Side-chain replacements in a nanobody against a Shimia Lrp/AsnC protein

The target was the Lrp/AsnC ligand binding domain-containing protein from Shimia.

Target sequence: MSTCVFIQIRCRPGTTYRVAEEIALKEIHSELFSTSGEYDLLMKLYIPKDADVGKYINEKLLDIDGIERTLTTLTFKAF

Starting nanobody, numbered sequentially along the chain: QVQLVESGGGLVQAGGSLRLSCAASGRTSSLNYMGWFRQAQGKEREFVATIEWSGGDTYYTNSVKGRFTISRDDATNTVYLQMNSLKPEDTAIYYCAADAGSPYDVGIHEGNYDYWGQGTQVTVSS

Modelled complex:
């Protein structure tokens, strides 16, 4: 079982493609999009149900240079 | 609003130790993470260590693991950074920072922090 989460990622200027490439190489995401607005990337991923969400995400993102800020949105039910 | 006051910086010989303190005041009940960033002359500010306010989980940048320990005192809303085995490359202005945003975003990214102290200088001589 897993929890679906969305993470909006704001990248430092000039780093967005490098950040996206690293996410893809690490196979972190189920889906990854470039976006307009305050954030540069939107990532969808699945987290093991009994895992600590913050700790899981930190372990995946800690070594990726270029991330300025994240905003994580949990989901509870699909309709 | 939250105010952060750092103390404990100074000059120390390589191999020595310092303890930084950061006291938080104001509307502290909504804080998620408190931690430390540092900026060496001519470099970008970098993450050092952070502690989850309620749960106490800690996170460190790789270059300080095993040497630095972050801790907190619930009674005083104070976070400490114990810095041991200091090296000249640890020389920097150390900033305390606090995050009152989403609890699911671990405070390892500078942009997730809402409140900042004015910084305290740590100088490690060879």

All structures and binding effects described here came from computation, and none was measured.

The first replacement was Tyr59Gln, and predicted binding held. In the nanobody's CDR2, Tyr59 had rested against Asn58 on a target helix, whereas glutamine only grazed the target's Asn58, Glu59 and Leu62. The ring's contact seemed dispensable in this setting, but nothing was gained. The starting design remained the template, the best design so far and the basis for the next step.

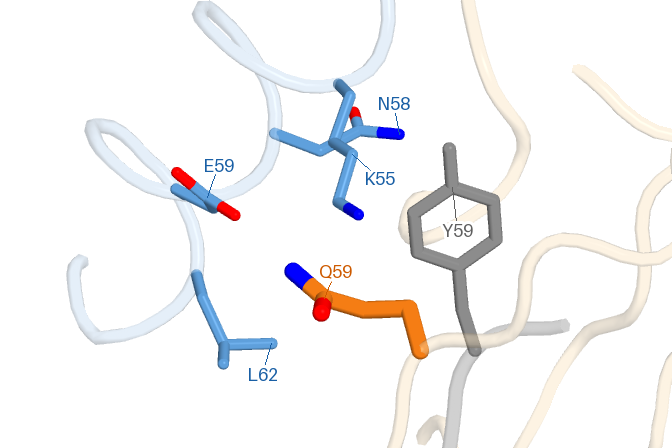
Tyr59Gln with target residues Lys55, Asn58, Glu59 and Leu62, showing the old side chain in gray, the new one in orange and the target's residues in blue. In every panel, a dashed line is a polar contact in that particular model; the text goes by what most predictions agree on, which may be fewer bonds.

The Asn112Tyr replacement in CDR3 compromised predicted affinity. Asn112 had lain against Arg69 on a target strand and hydrogen-bonded to the backbone of the neighboring Thr70. The tyrosine variant could not be placed reliably on the target and was dropped. A long aromatic side chain probably could not reproduce the short amide's bond.

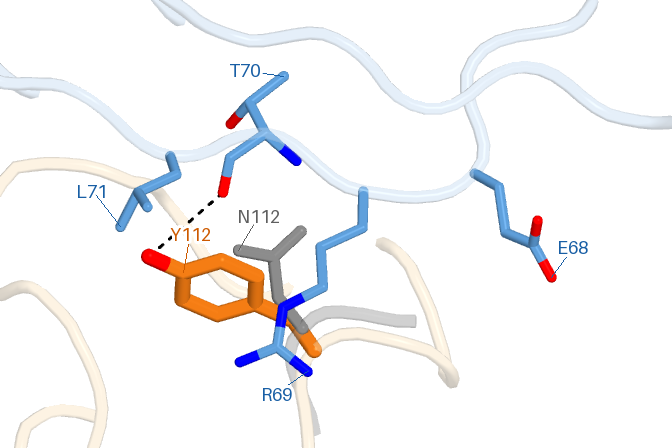
Asn112Tyr with target residues Glu68, Arg69, Thr70 and Leu71.

When Tyr113Gly was made in CDR3, modelled recognition of the target deteriorated sharply, and the template was kept. Tyr113 had made no consistent contact with the target, yet without it the binding arrangement became uncertain. The contacts did not explain this, though the ring may have supported the loop from within.

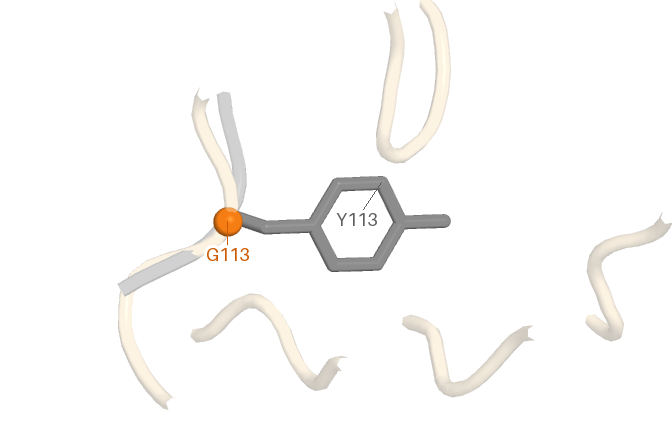
Tyr113Gly, with the variant laid onto the earlier design's pose and no target residue near enough to draw.

With Val106Trp, the modelled complex seemed more loosely bound, and the variant was set aside. This CDR3 valine had sat against Gly54 and Asn58 of the target helix. Tryptophan yielded no dependable arrangement, suggesting that its large ring system did not fit the space.

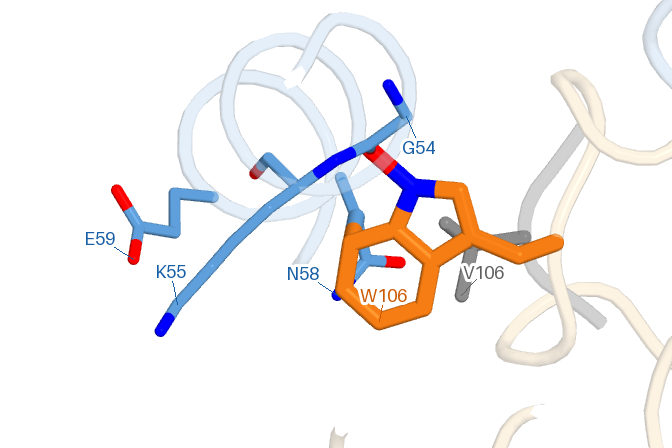
Val106Trp with target residues Gly54, Lys55, Asn58 and Glu59.

Next came Gly111Arg in CDR3, and predicted binding worsened. The backbone of Gly111 had hydrogen-bonded to the backbone of the target's Glu68 and also to its Arg69. The arginine variant had no well-defined position on the target and was not kept. Such a close main-chain approach may have left little room for a side chain, particularly a positive one near the target's Arg69.

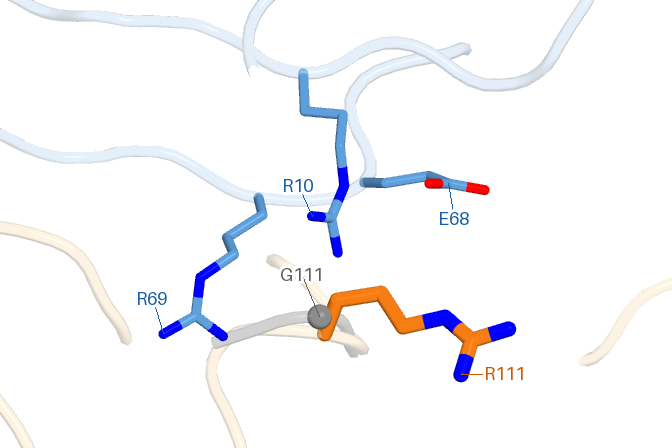
Gly111Arg with target residues Arg10, Glu68 and Arg69.

The Asp99His replacement in CDR3 boosted predicted affinity and gave a new template. Neither side chain touched the target consistently, but contacts shifted elsewhere. The nanobody's Tyr33 and the backbone of its Gly107 gained hydrogen bonds to the target's Asn58, and its Val106 met the target's Ile57. Meanwhile, the nanobody's Asp105 lost hydrogen bonds to the target's Thr70 and Thr72 and its snug fit against Thr72, while still bonding to that residue's backbone. The benefit was presumably indirect, with the loop settling differently once the negative charge was gone.

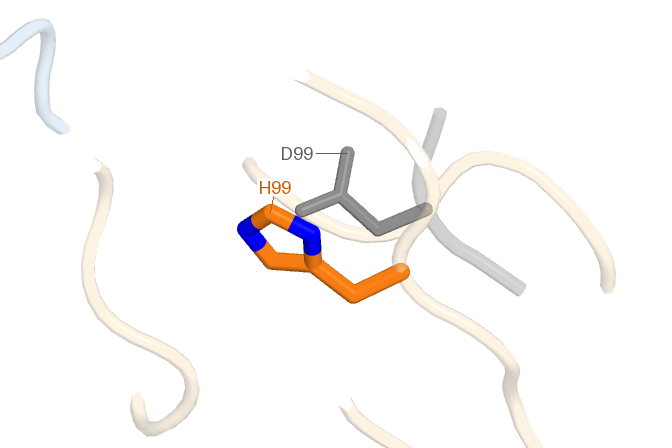
Asp99His, with no target residue near enough to draw.

Once Tyr33Ile was introduced in CDR1, computed recognition deteriorated markedly, so the template stood. Tyr33 had been hydrogen-bonded to the target's Asn58, and the isoleucine variant could not be positioned with any certainty. Isoleucine lacks both the reach and the hydroxyl of tyrosine, which probably mattered beside this polar residue.

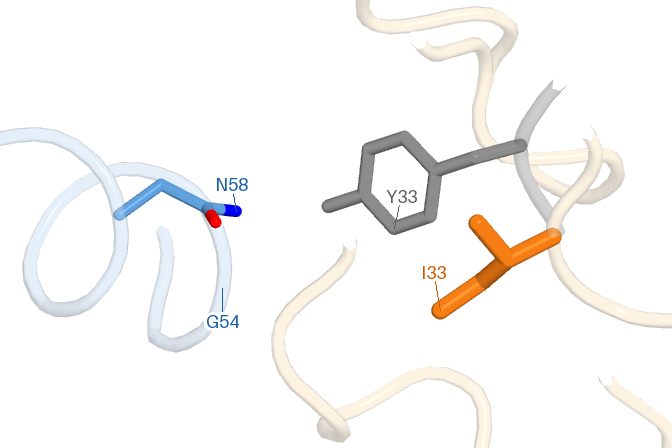
Tyr33Ile with target residues Gly54 and Asn58.

With Gly107Asp in CDR3, the predicted complex seemed far more loosely bound, and the replacement was discarded. Gly107 had hydrogen-bonded through its backbone to the target's Asn58, whereas aspartate left the binding arrangement unresolved. The loop may have needed glycine's small size or backbone freedom here.

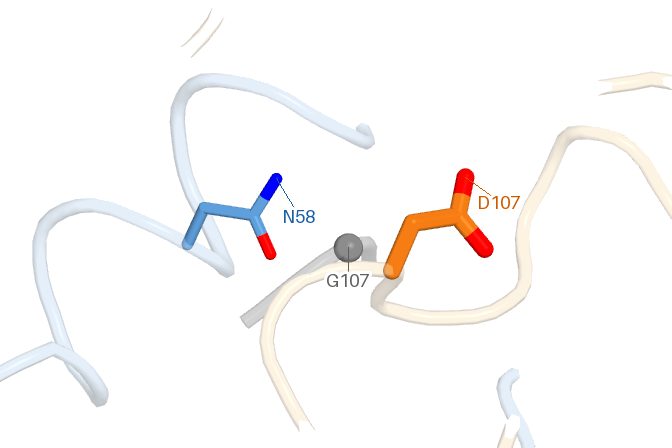
Gly107Asp with target residue Asn58.

The following step was Glu110Asp in CDR3, and predicted binding held. Glu110 had only brushed the target's Glu68, while the shorter aspartate formed a salt bridge with Arg12 in a target loop. The new pairing brought no clear advantage, perhaps because a negative charge still lay near the target's Glu68. The template was unchanged.

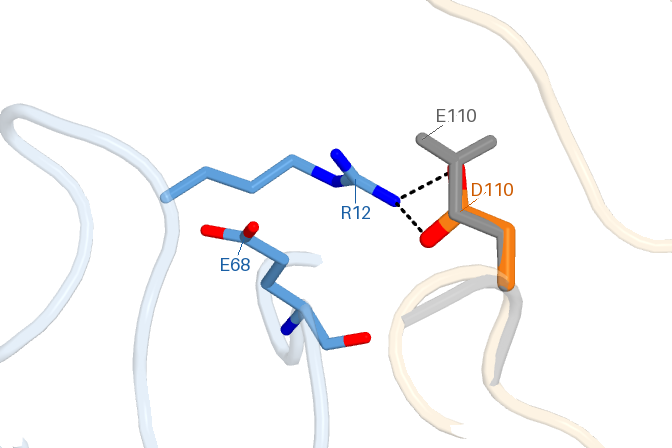
Glu110Asp with target residues Arg12 and Glu68.

The Tyr59Met replacement in CDR2 reduced predicted affinity and was not carried forward. In this template, Tyr59 leaned on both Lys55 and Asn58 of the target, and methionine retained only the Asn58 contact. Losing Lys55 may have accounted for the decline. That would fit the earlier tolerance of glutamine, which was tried in a template where the tyrosine was not yet resting on Lys55.

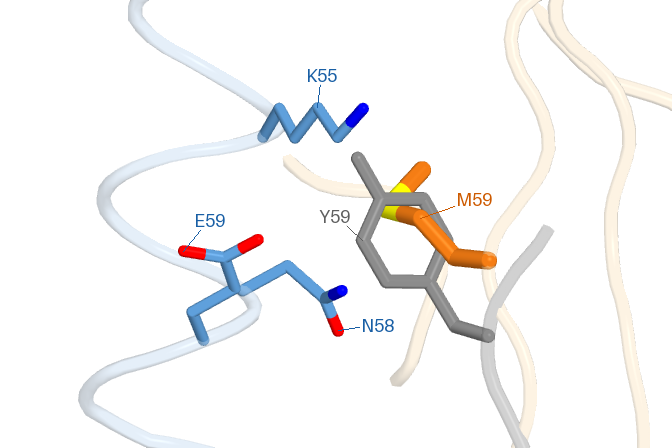
Tyr59Met with target residues Lys55, Asn58 and Glu59.

When Glu110Arg was made, modelled recognition improved, and this variant became the template, with His99 retained. Where glutamate had scarcely reached the target's Glu68, arginine lay along it and formed a salt bridge, although it also brought a positive charge near the target's Arg12. Taken with the aspartate result, this suggested that pairing with Glu68 was worth more than pairing with Arg12.

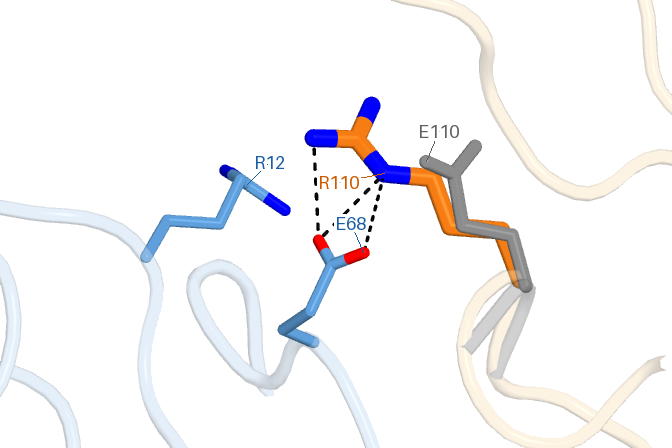
Glu110Arg with target residues Arg12 and Glu68.

With Val106Ser, the modelled complex seemed much more tightly bound, and the replacement joined His99 and Arg110 in the template. Valine had pressed against Ile57 and Asn58 on the target helix. Serine instead nestled against Thr70 on the target strand and hydrogen-bonded to it through its own backbone, while the nanobody's Tyr104 gained contact with the target's Val53. Since the bond came from the main chain and tryptophan had fared poorly here, the likely advantage was small size, which could let the loop approach the strand.

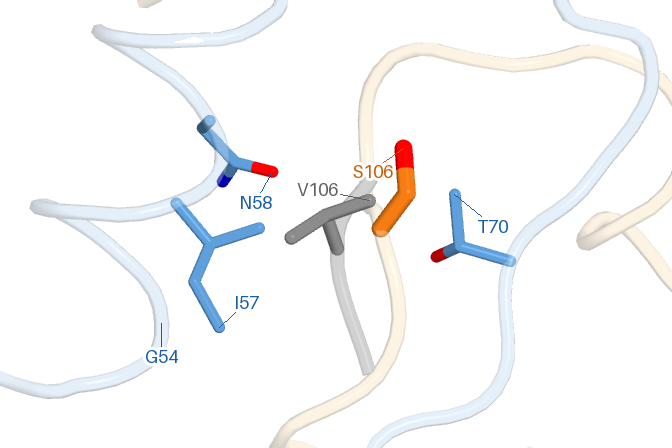
Val106Ser with target residues Gly54, Ile57, Asn58 and Thr70.

Then came Asp105Asn in CDR3, and predicted binding was about the same. Both side chains hydrogen-bonded to the backbone of the target's Thr72, and asparagine also rested against the target's Leu71. The negative charge thus appeared unnecessary as long as the bond survived. The template kept aspartate.

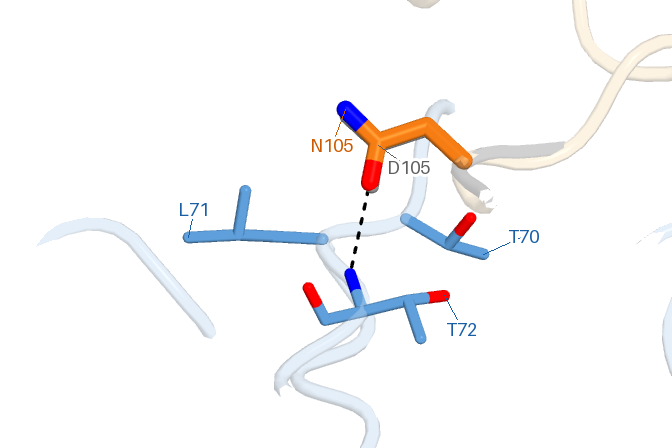
Asp105Asn with target residues Thr70, Leu71 and Thr72.

The Asn112Ser replacement lowered predicted affinity and was left out of the template. Asparagine's contact with the target's Arg69 and its bond to the Thr70 backbone gave way to faint contacts with the target's Glu68, Arg69 and Thr70. Serine was probably too short. As tyrosine had also done worse, the position seemed to suit asparagine's particular length and amide group.

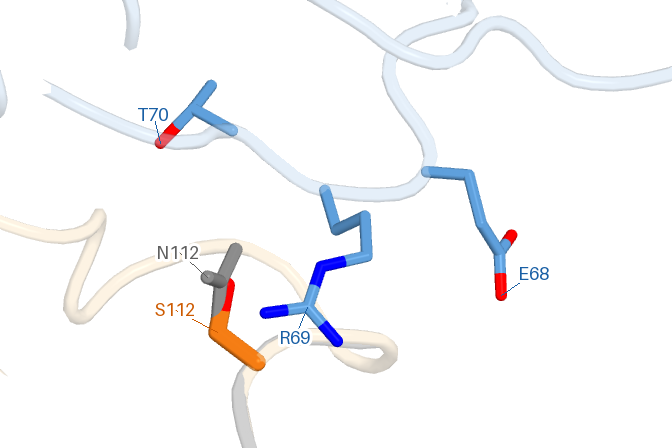
Asn112Ser with target residues Glu68, Arg69 and Thr70.

After Pro103Glu in CDR3, computed recognition continued essentially unaltered, and the template stayed as it was. Proline had only skimmed the target's Gly54, and glutamate found no lasting partner. The position appeared to lie at the margin of the interface, with little contact to lose.

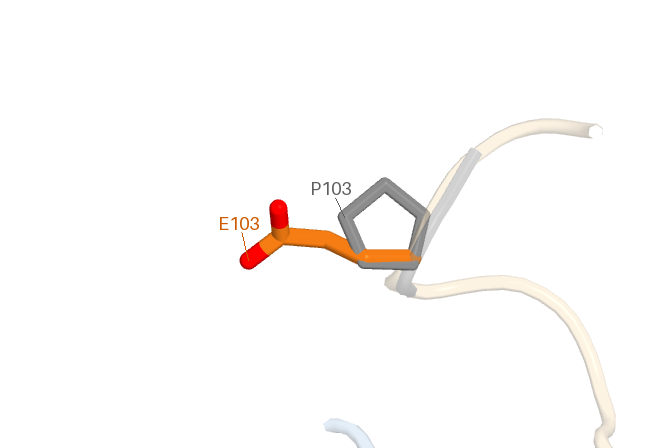
Pro103Glu, with no target residue near enough to draw.

With Gly107Asp, now made in the template carrying Ser106 and Arg110, the predicted complex seemed far more loosely bound, and glycine was retained. Aspartate formed a hydrogen bond to the target's Asn58 in place of glycine's backbone bond, and the nanobody's Tyr59 gained contact with the target's Glu59. However, the nanobody's Tyr33, Tyr59 and Tyr104 lost their respective contacts with the target's Asn58, Lys55 and Val53. The added side chain apparently disturbed the surrounding fit, consistent with its earlier result.

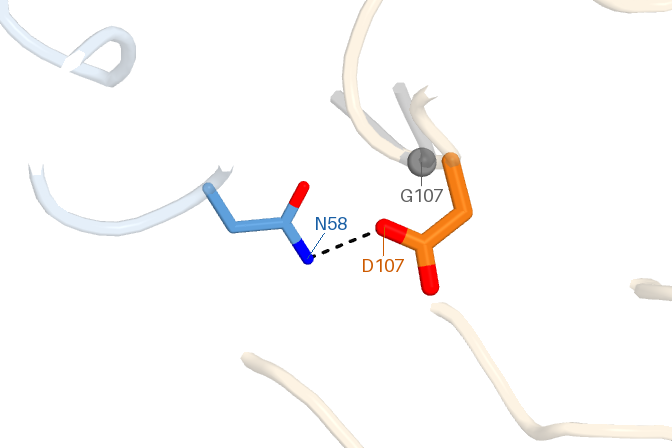
Gly107Asp with target residue Asn58.

The best design overall combined Asp99His, Val106Ser and Glu110Arg. It was predicted to bind far better than the starting nanobody, and its modelled interface was well defined.

Final nanobody sequence: QVQLVESGGGLVQAGGSLRLSCAASGRTSSLNYMGWFRQAQGKEREFVATIEWSGGDTYYTNSVKGRFTISRDDATNTVYLQMNSLKPEDTAIYYCAAHAGSPYDSGIHRGNYDYWGQGTQVTVSS

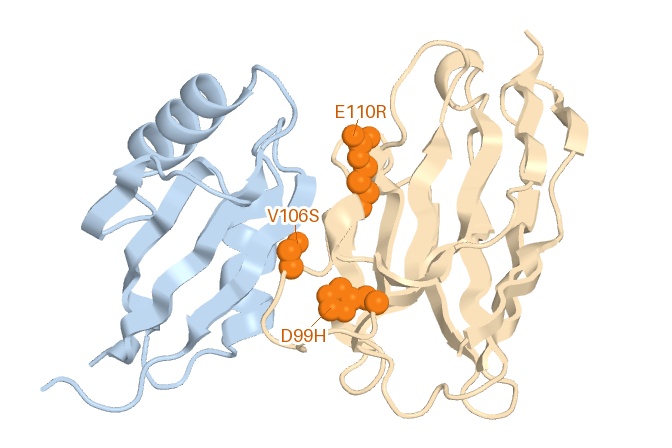
The whole final complex, with the target in pale blue, the nanobody in pale orange and the side chains that differ from the start as orange spheres.

Taken together, the predictions favored a binder whose CDR3 followed the target strand around Glu68 to Thr72 while also engaging the helix around Asn58. Along the strand, they favored a small residue such as serine at nanobody position 106, glycine at 111, and asparagine at 112 to reach the target's Thr70 backbone. Either aspartate or asparagine served at 105 to bond with the target's Thr72 backbone, and arginine at 110 suited the target's Glu68. On the helix, the target's Asn58 was best met by the nanobody's Tyr33, Tyr59 and Gly107 backbone. Histidine was preferred to aspartate at nanobody position 99, and tyrosine to glycine at 113, although neither position contacted the target consistently.

Nonpolar contact came from the nanobody's Tyr104 against the target's Val53, Thr72 and Leu74, and from its Phe47, Ile108 and His109 against the target patch of Leu61, Leu62 and Ile67. In the framework, Glu44 paired with the target's Arg12 and Asn62 bonded to the target's Asp63. None of these positions was varied, so their importance remained untested.

The predictions disfavored bulk at nanobody position 106, charged side chains in place of Gly107 or Gly111, a much larger or smaller residue at 112, and aliphatic replacements for Tyr33 or Tyr59. An added salt bridge or hydrogen bond was not sufficient in itself, and the favored replacements left the close main-chain fit to the target intact.